# Mutating a nanobody against the J domain of DnaJ

The target is the J domain of the chaperone protein DnaJ from *Gluconacetobacter diazotrophicus*.

Target sequence: DYYAVLEVTRDANGDELKKAYRRLAMQYHPDRNPGDASAEARFKEINEAYDILKDEQKRAAYDRFG

Starting nanobody, numbered sequentially along its chain: QVQLQESGGGLVQPGGSLRLSCAASGFNFNNYAIGWVRQAPGEGREWVSAIIPMIDETYYADSVKGRFTIARDNVKNTLYLLMDSLKSDDTAVYYCARSAGLEPTILEAYTYWGQGTQVTVSS

Backbone model:
């Protein structure tokens, strides 16, 4: 579900992943959404998804098992 | 408590090099844009360089491109500015700063600041 979290398709390349991350991370950043628990949860999801998908080895493992 | 502590400043001759360090604590380094801002005597603040660690994107003011390199160590939560080919115009107090909302290049977005470290390039 990490691709859905970043709002990209499963064939997204590294540049597309980075662009999606930057847009979403900026939108849901706690500095732009003070006191918003929903935005905080979304921001954590976005960071988790990108942290996995940005690394080729972790992404390949995710695509196989997860 | 967000804390930023700079070190590594000093006196250097033109053409010389320095490495500045910024020890950061109280926040997850990967979640923010972090950079360097300098202020020369009698002048306003000038944005110098920034990094967004999560996406490994670096940004430089035109005045320092090719001479300065921003780097980080995520394990130590430390930001670096490697300054080469220093010129008298680089004389300033250098601040480590954290930007609000992942805005790396907008000076007005920087809301947390260190105490600064003096860099003096004598001719």
């Amino acid at each position: 579900d990490y691709y859905a979290v970043l709002e990209v398709t499963r064939d997204a390349n590294g540049d597309e992943l980075k662009k999606a991350y930057r847009r979403l991370a900026m939108q849901y950043h706690p500095d732009r959404n003070p006191g918003d628990a929903s935005a905080e949860a979304r921001f954590k999801e976005i960071n988790e998804a990108y942290d996995i998908l940005k690394d080729e080895q972790k992404r390949a493992a995710y695509d196989r098992f997860g | 408590q967000v804390q930023l502590q700079e070190s590594g400043g000093g006196l250097v001759q033109p053409g010389g090099s320095l490495r500045l360090s910024c020890a950061a604590s109280g926040f997850n380094f990967n979640n923010y844009a972090i950079g360097w801002v300098r202020q020369a005597p009698g002048e306003g603040r000038e944005w110098v360089s920034a990094i967004i660690p999560m996406i490994d994107e670096t940004y430089y003011a035109d005045s320092v491109k090719g001479r300065f390199t921003i780097a980080r160590d995520n394990v130590k939560n430390t930001l670096y500015l490697l300054m080469d080919s220093l010129k008298s115009d680089d004389t300033a107090v250098y601040y480590c700063a954290r930007s609000a909302g992942l805005e790396p290049t907008i000076l007005e977005a920087y809301t947390y600041w260190g105490q600064g470290t003096q860099v003096t390039v004598s001719s």

All structures and binding outcomes here are computed predictions, not measurements.

## Round 1

The binder's L102, in CDR3, rests against the target's A25, M26 and H29, while I34, in CDR1, makes no lasting contact. If you try I34→L with L102→M, what outcome for binding do you anticipate?

A predicted improvement, so this becomes the parent sequence. M102 keeps the target's A25 and H29, and L34 stays off the interface. The contacts do not explain the gain, which could come from either mutation.

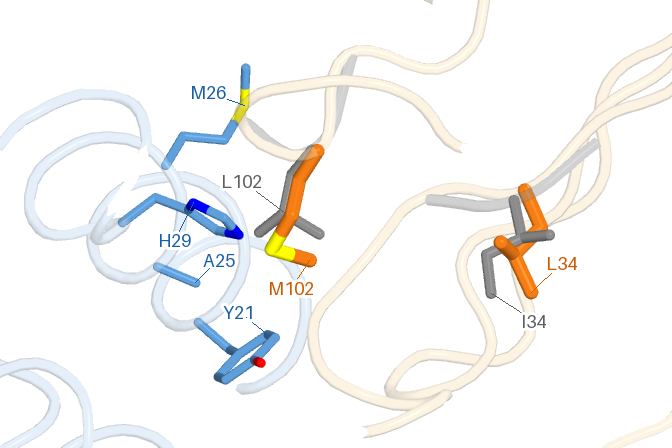
L102→M and I34→L with target Y21, A25, M26 and H29, showing old side chains in gray, new ones in orange and target residues in blue. Dashes in these pictures mark polar contacts in a single prediction; the text counts only contacts that most of the models share.

## Round 2

The binder's I55, in CDR2, nestles among the target's K18, Y21, R22 and Y50, and M102 meets target A25 and H29. True or false: I55→T with M102→I boosts affinity?

False. Predicted affinity falls sharply, and no reliable bound arrangement emerges. Threonine may be too small and polar for a site lined by aromatic rings, or branched isoleucine may fit less easily than flexible methionine.

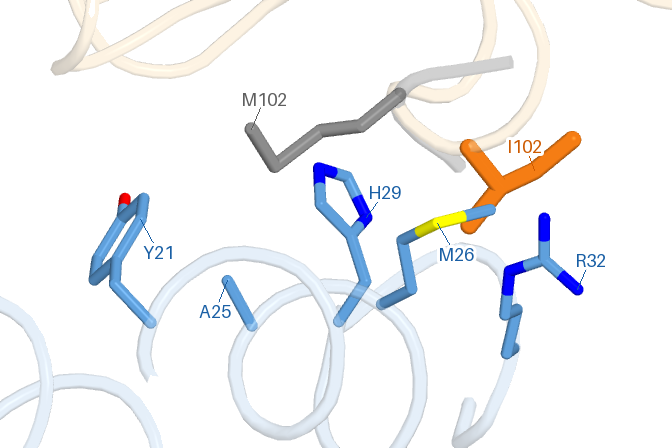
M102→I laid onto the parent's pose, with target Y21, A25, M26, H29 and R32.

## Round 3

The binder's N30, in CDR1, grazes target Y21, A100 in CDR3 grazes target D31, and I55 lies against target K18, Y21, R22 and Y50. Could you say whether N30→D, I55→V and A100→S are favourable together?

They are predicted to be unfavourable. V55 keeps the same neighbours and adds a backbone hydrogen bond to target K18, S100 still grazes, and D30 has no lasting contact. The binder's Y59 gains a hydrogen bond to target R22, but G101 loses its backbone bond to target R32. That loss, or valine's smaller bulk, may outweigh the gains.

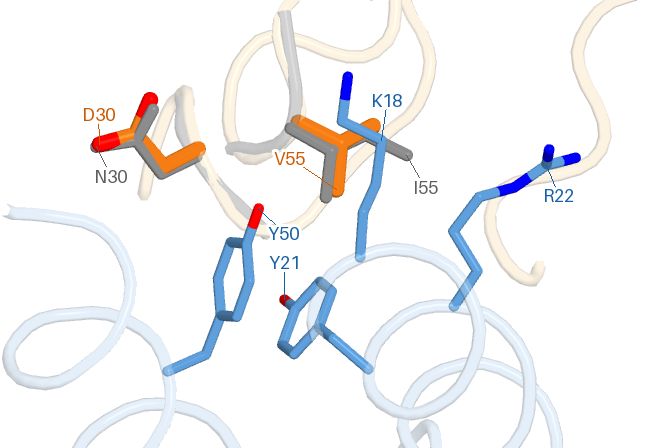
I55→V and N30→D with target K18, Y21, R22 and Y50.

## Round 4

The binder's N31, in CDR1, touches target F43 and hydrogen-bonds to H29 and N47. Beside I55, the binder's M54 lies across target Y21, N47, Y50 and D51, with a backbone bond to target K54. Do N31→V, M54→T and I55→D give better affinity than the parent sequence has?

No, far poorer predicted affinity, with no dependable placement on the target. Making two adjacent hydrophobic residues short and polar probably strips the cover from the target's tyrosines.

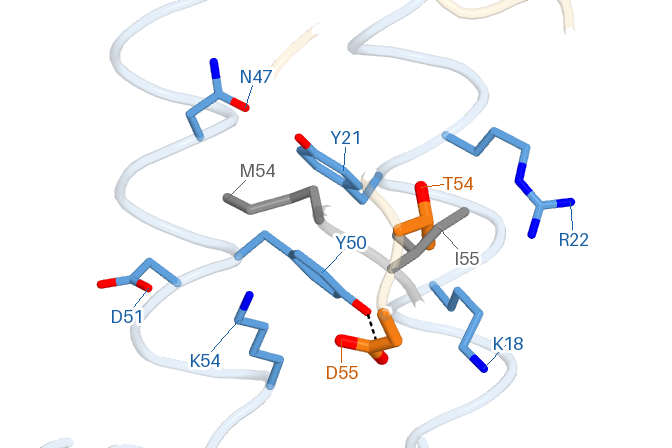
M54→T and I55→D with target K18, Y21, N47 and Y50.

## Round 5

The binder's E57, in CDR2, touches target K18 and forms a salt bridge with R22, while M54 covers target Y21 and Y50. Does M54→F with E57→D leave affinity intact?

No, computed affinity drops steeply, and the binding geometry becomes uncertain. Phenylalanine is hydrophobic too, but its rigid ring may not fit where methionine can bend. The shorter acid may also contribute.

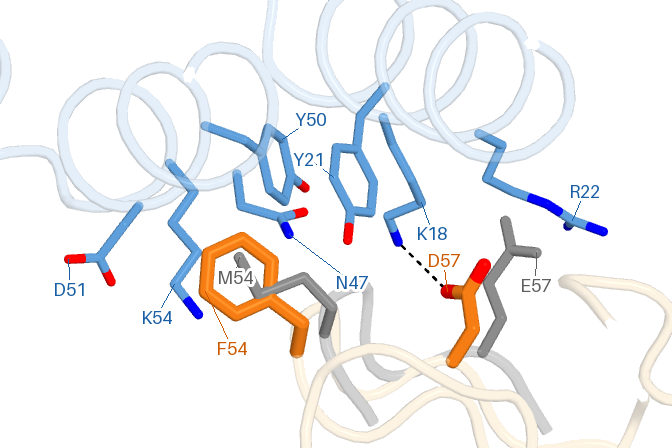
M54→F and E57→D with target K18, Y21, R22 and Y50.

## Round 6

The binder's Y32, in CDR1, leans on target H29, and M54 spans target Y21, N47, Y50 and D51. What do you anticipate from Y32→R with M54→V?

A large predicted decline, without a trustworthy complex. Valine lacks methionine's reach, and arginine trades an aromatic face for a positive charge, so either could be responsible.

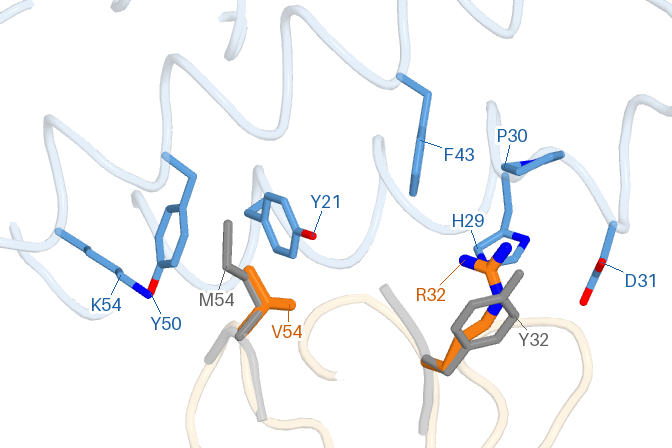
M54→V and Y32→R laid onto the parent's pose, with target Y21, H29, F43 and Y50.

## Round 7

The binder's M54 touches the acidic target residue D51, and G101, in CDR3, makes backbone hydrogen bonds to target D31 and R32. True or false: M54→K with G101→P raises affinity?

False; modelled affinity goes down. The new lysine forms a salt bridge with target D51 and lies against Y21 and Y50, while P101 meets target H29. Binder Y32 and M102 gain hydrogen bonds to target D31 and R22, respectively. However, binder N31 loses its bond to target N47, E57 its bridge to target R22, and M102 its contact with target H29. The rearrangement seems to cost more than it returns.

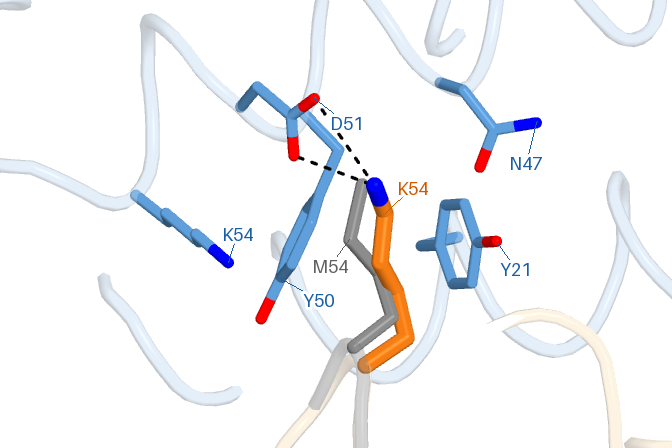
M54→K with target Y21, N47, Y50, D51 and K54.

## Round 8

The binder's Y32 contacts target H29, and E57 engages target K18 and R22. Would you call Y32→F with E57→D a favourable change?

It is unfavourable in the prediction. F32 still meets target H29, and D57 bridges to both target K18 and R22, so the contacts offer no clear explanation. Even conservative mutations can carry a cost.

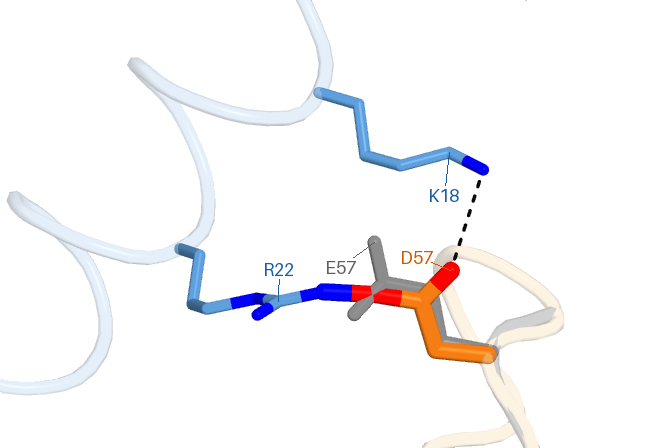
E57→D with target K18 and R22.

## Round 9

The binder's I55 and E57 both touch the target's positively charged K18 and R22. Do I55→E and E57→D give better affinity than the parent sequence has?

No, expected affinity is much poorer, and no convincing pose is found. Position 55 also faces the target's Y21 and Y50, so it probably needs hydrocarbon packing more than a complementary charge.

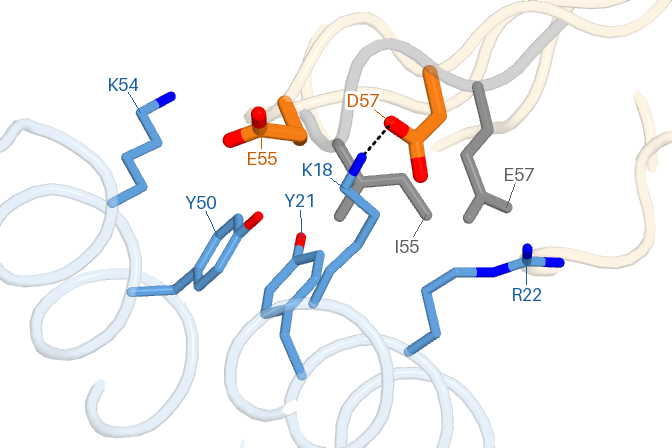
I55→E and E57→D with target K18, Y21, R22 and Y50.

## Round 10

The binder's I55 sits among target K18, Y21, R22 and Y50, and G101 bonds to target D31 and R32. Does affinity survive I55→Y with G101→Q?

No, predicted affinity plunges, and the binder cannot be placed with confidence. Tyrosine may be too bulky here, or replacing glycine may disturb the shape of CDR3.

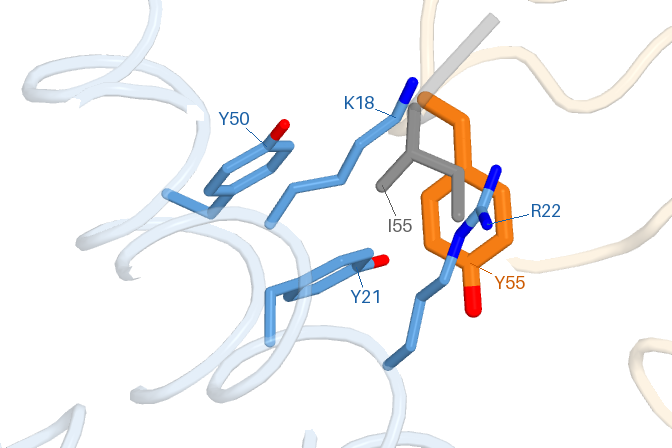
I55→Y with target K18, Y21, R22 and Y50.

## Round 11

In the binder's CDR3, E103 only brushes target M26 and R32, and E108 has no regular partner. What would you expect from E103→Y with E108→D?

A decline in computed binding. Y103 settles against target M26 and hydrogen-bonds to R32, while D108 stays unengaged. The binder's G101 loses its backbone bond to that arginine, so the tyrosine may merely exchange one interaction for another.

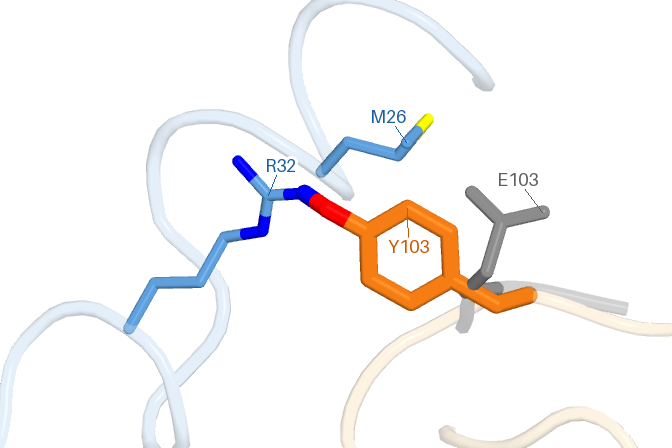
E103→Y with target M26 and R32.

## Round 12

The binder's N30 lightly touches target Y21, as E103 does target M26 and R32. True or false: N30→V with E103→D strengthens binding?

False; predicted binding weakens. Neither new residue holds a contact. Salt bridges appear from binder E57 to target K18 and from binder R98 to target D31, but G101 loses its backbone bonds to target D31 and R32. Perhaps CDR3 is left with too little hold on that arginine.

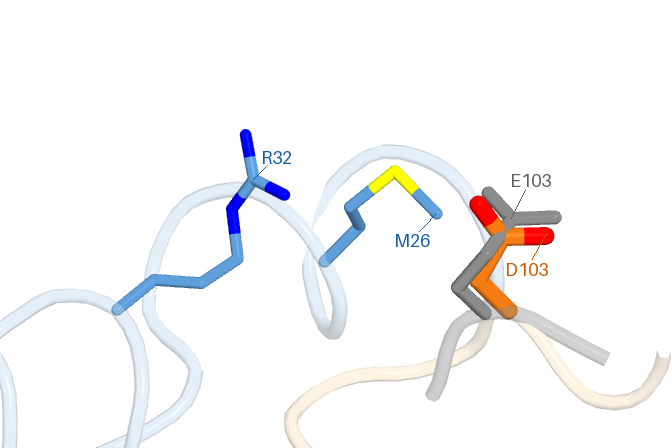
E103→D with target M26 and R32.

## Round 13

The binder's N31 touches target F43 and bonds to H29 and N47, while A109, in CDR3, makes no lasting contact. Could you say whether N31→V with A109→E is favourable?

Yes, it is predicted to be favourable, and it becomes the parent sequence. V31 rests on target F43 and N47, and E109 forms a salt bridge with target R32. Binder Y32 gains target F43, while M102 leaves target H29.

As in round 12, binder E57 and R98 gain bridges and G101 loses its backbone bonds. This time the target's R32 has a new acidic partner, which may make the difference, though neither mutation is tested alone.

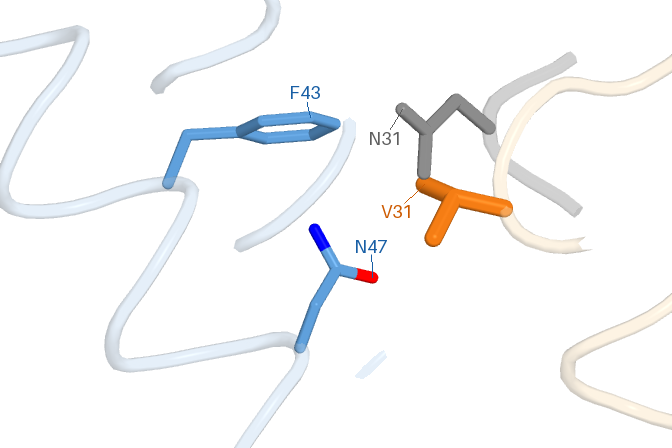
N31→V with target F43 and N47.

## Round 14

The binder's M102 now lies against target Y21 and R22, with a backbone bond to the latter, and E109 pairs with target R32. Do M102→L and E109→A give better affinity than this parent sequence has?

No, far poorer modelled affinity. L102 returns to target A25, M26 and H29, and A109 has no partner. Some starting contacts reappear, including the bridge from binder E103 to target R32, but binder V31, Y32 and M54 lose packing against target N47, F43 and D51, respectively. Together, M102 and E109 may support a better seating of all three loops.

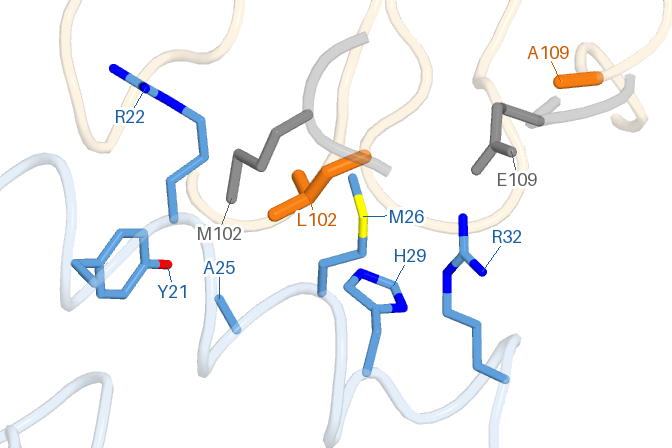
M102→L and E109→A with target Y21, R22, A25, M26, H29 and R32.

## Round 15

The binder's M54 contacts target Y21, N47, D51 and K54, and E109 bridges to target R32. Does M54→K with E109→S leave affinity intact?

No, predicted affinity drops heavily. The lysine again pairs with target D51 and touches Y21 and Y50, but S109 is unengaged. Despite new contacts with target H29 and K18, binder V31 loses target N47, Y32 loses target F43, and E57 loses its bridge to target K18. The CDR1 losses echo round 14, suggesting a role for E109, although the lysine may also hurt.

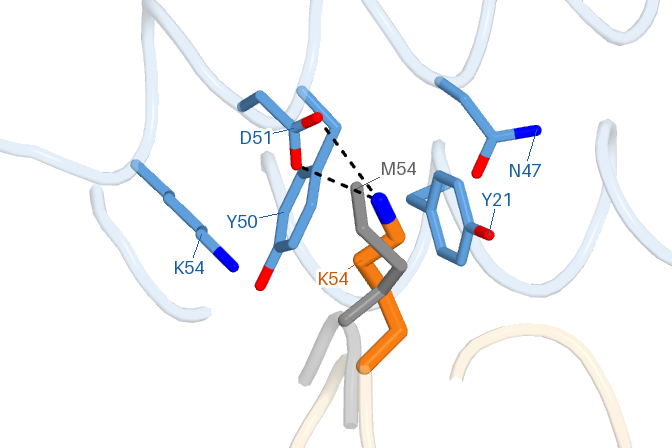
M54→K with target Y21, N47, Y50, D51 and K54.

## Round 16

The binder's V31 meets target F43 and N47, P53 in CDR2 skims target K54, and I55 touches target K18, Y21 and Y50. What do you anticipate from V31→N, P53→I and I55→L?

A predicted improvement, and all three are carried forward. N31 keeps valine's partners, I53 has no stable contact, and L55 adds target R22. Binder M54 gains packing against target K54 and S99 a backbone bond to target H29, which A100 stops touching. Leucine may fill its site better, or removing proline may let CDR2 adjust, but the effects cannot be separated.

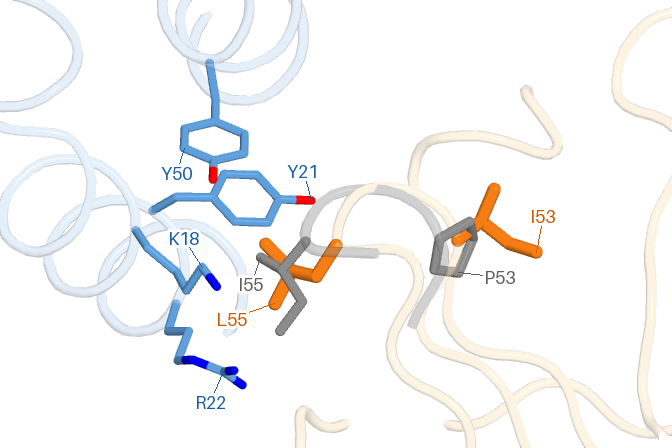
I55→L and P53→I with target K18, Y21, R22 and Y50.

## What the target wants from a binder

The best design comes from round 16 and is predicted to bind far better than the start. It carries I34→L, P53→I, I55→L, L102→M and A109→E.

Final sequence: QVQLQESGGGLVQPGGSLRLSCAASGFNFNNYALGWVRQAPGEGREWVSAIIIMLDETYYADSVKGRFTIARDNVKNTLYLLMDSLKSDDTAVYYCARSAGMEPTILEEYTYWGQGTQVTVSS

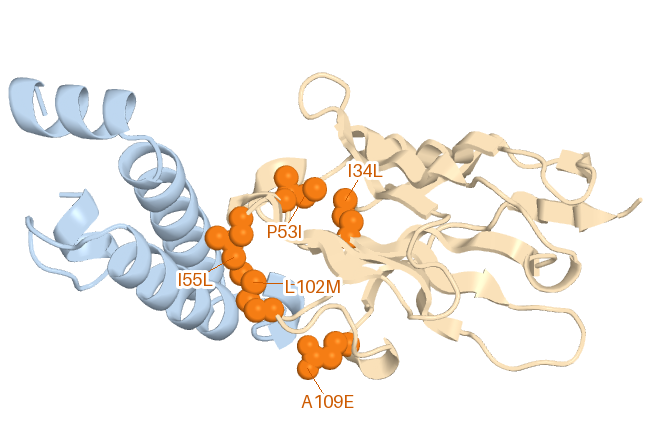
The final complex, with the target pale blue, the binder pale orange and side chains that differ from the start as orange spheres.

The predictions favour aliphatic side chains over the target's helical patch around Y21 and Y50: flexible methionine at binder position 54 and leucine or isoleucine at 55. Every variant with a shorter, charged or aromatic residue at either position fares worse, though always alongside other mutations. Next to this patch, they favour methionine at binder position 102, against target Y21 and R22, and glutamate over aspartate at 57, facing target K18 and R22.

In CDR1, the favoured designs have a compact asparagine or valine at 31 against target F43 and N47, and tyrosine at 32, which ends up against target H29, P30 and F43. In the final CDR3, S99 bonds to target H29, while the binder's R98 forms a salt bridge with target D31, joined there by binder A100, T111 and Y112. Glutamate at binder position 109 also appears favoured, although its bridge to target R32 is not among the final design's contacts.

The predictions argue against trading the hydrophobic packing of CDR2 for a charge pair, and against replacing the binder's G101 or E103 in the combinations tried. They also caution against judging a mutation by one new bond, since a local gain often comes with losses elsewhere in the interface.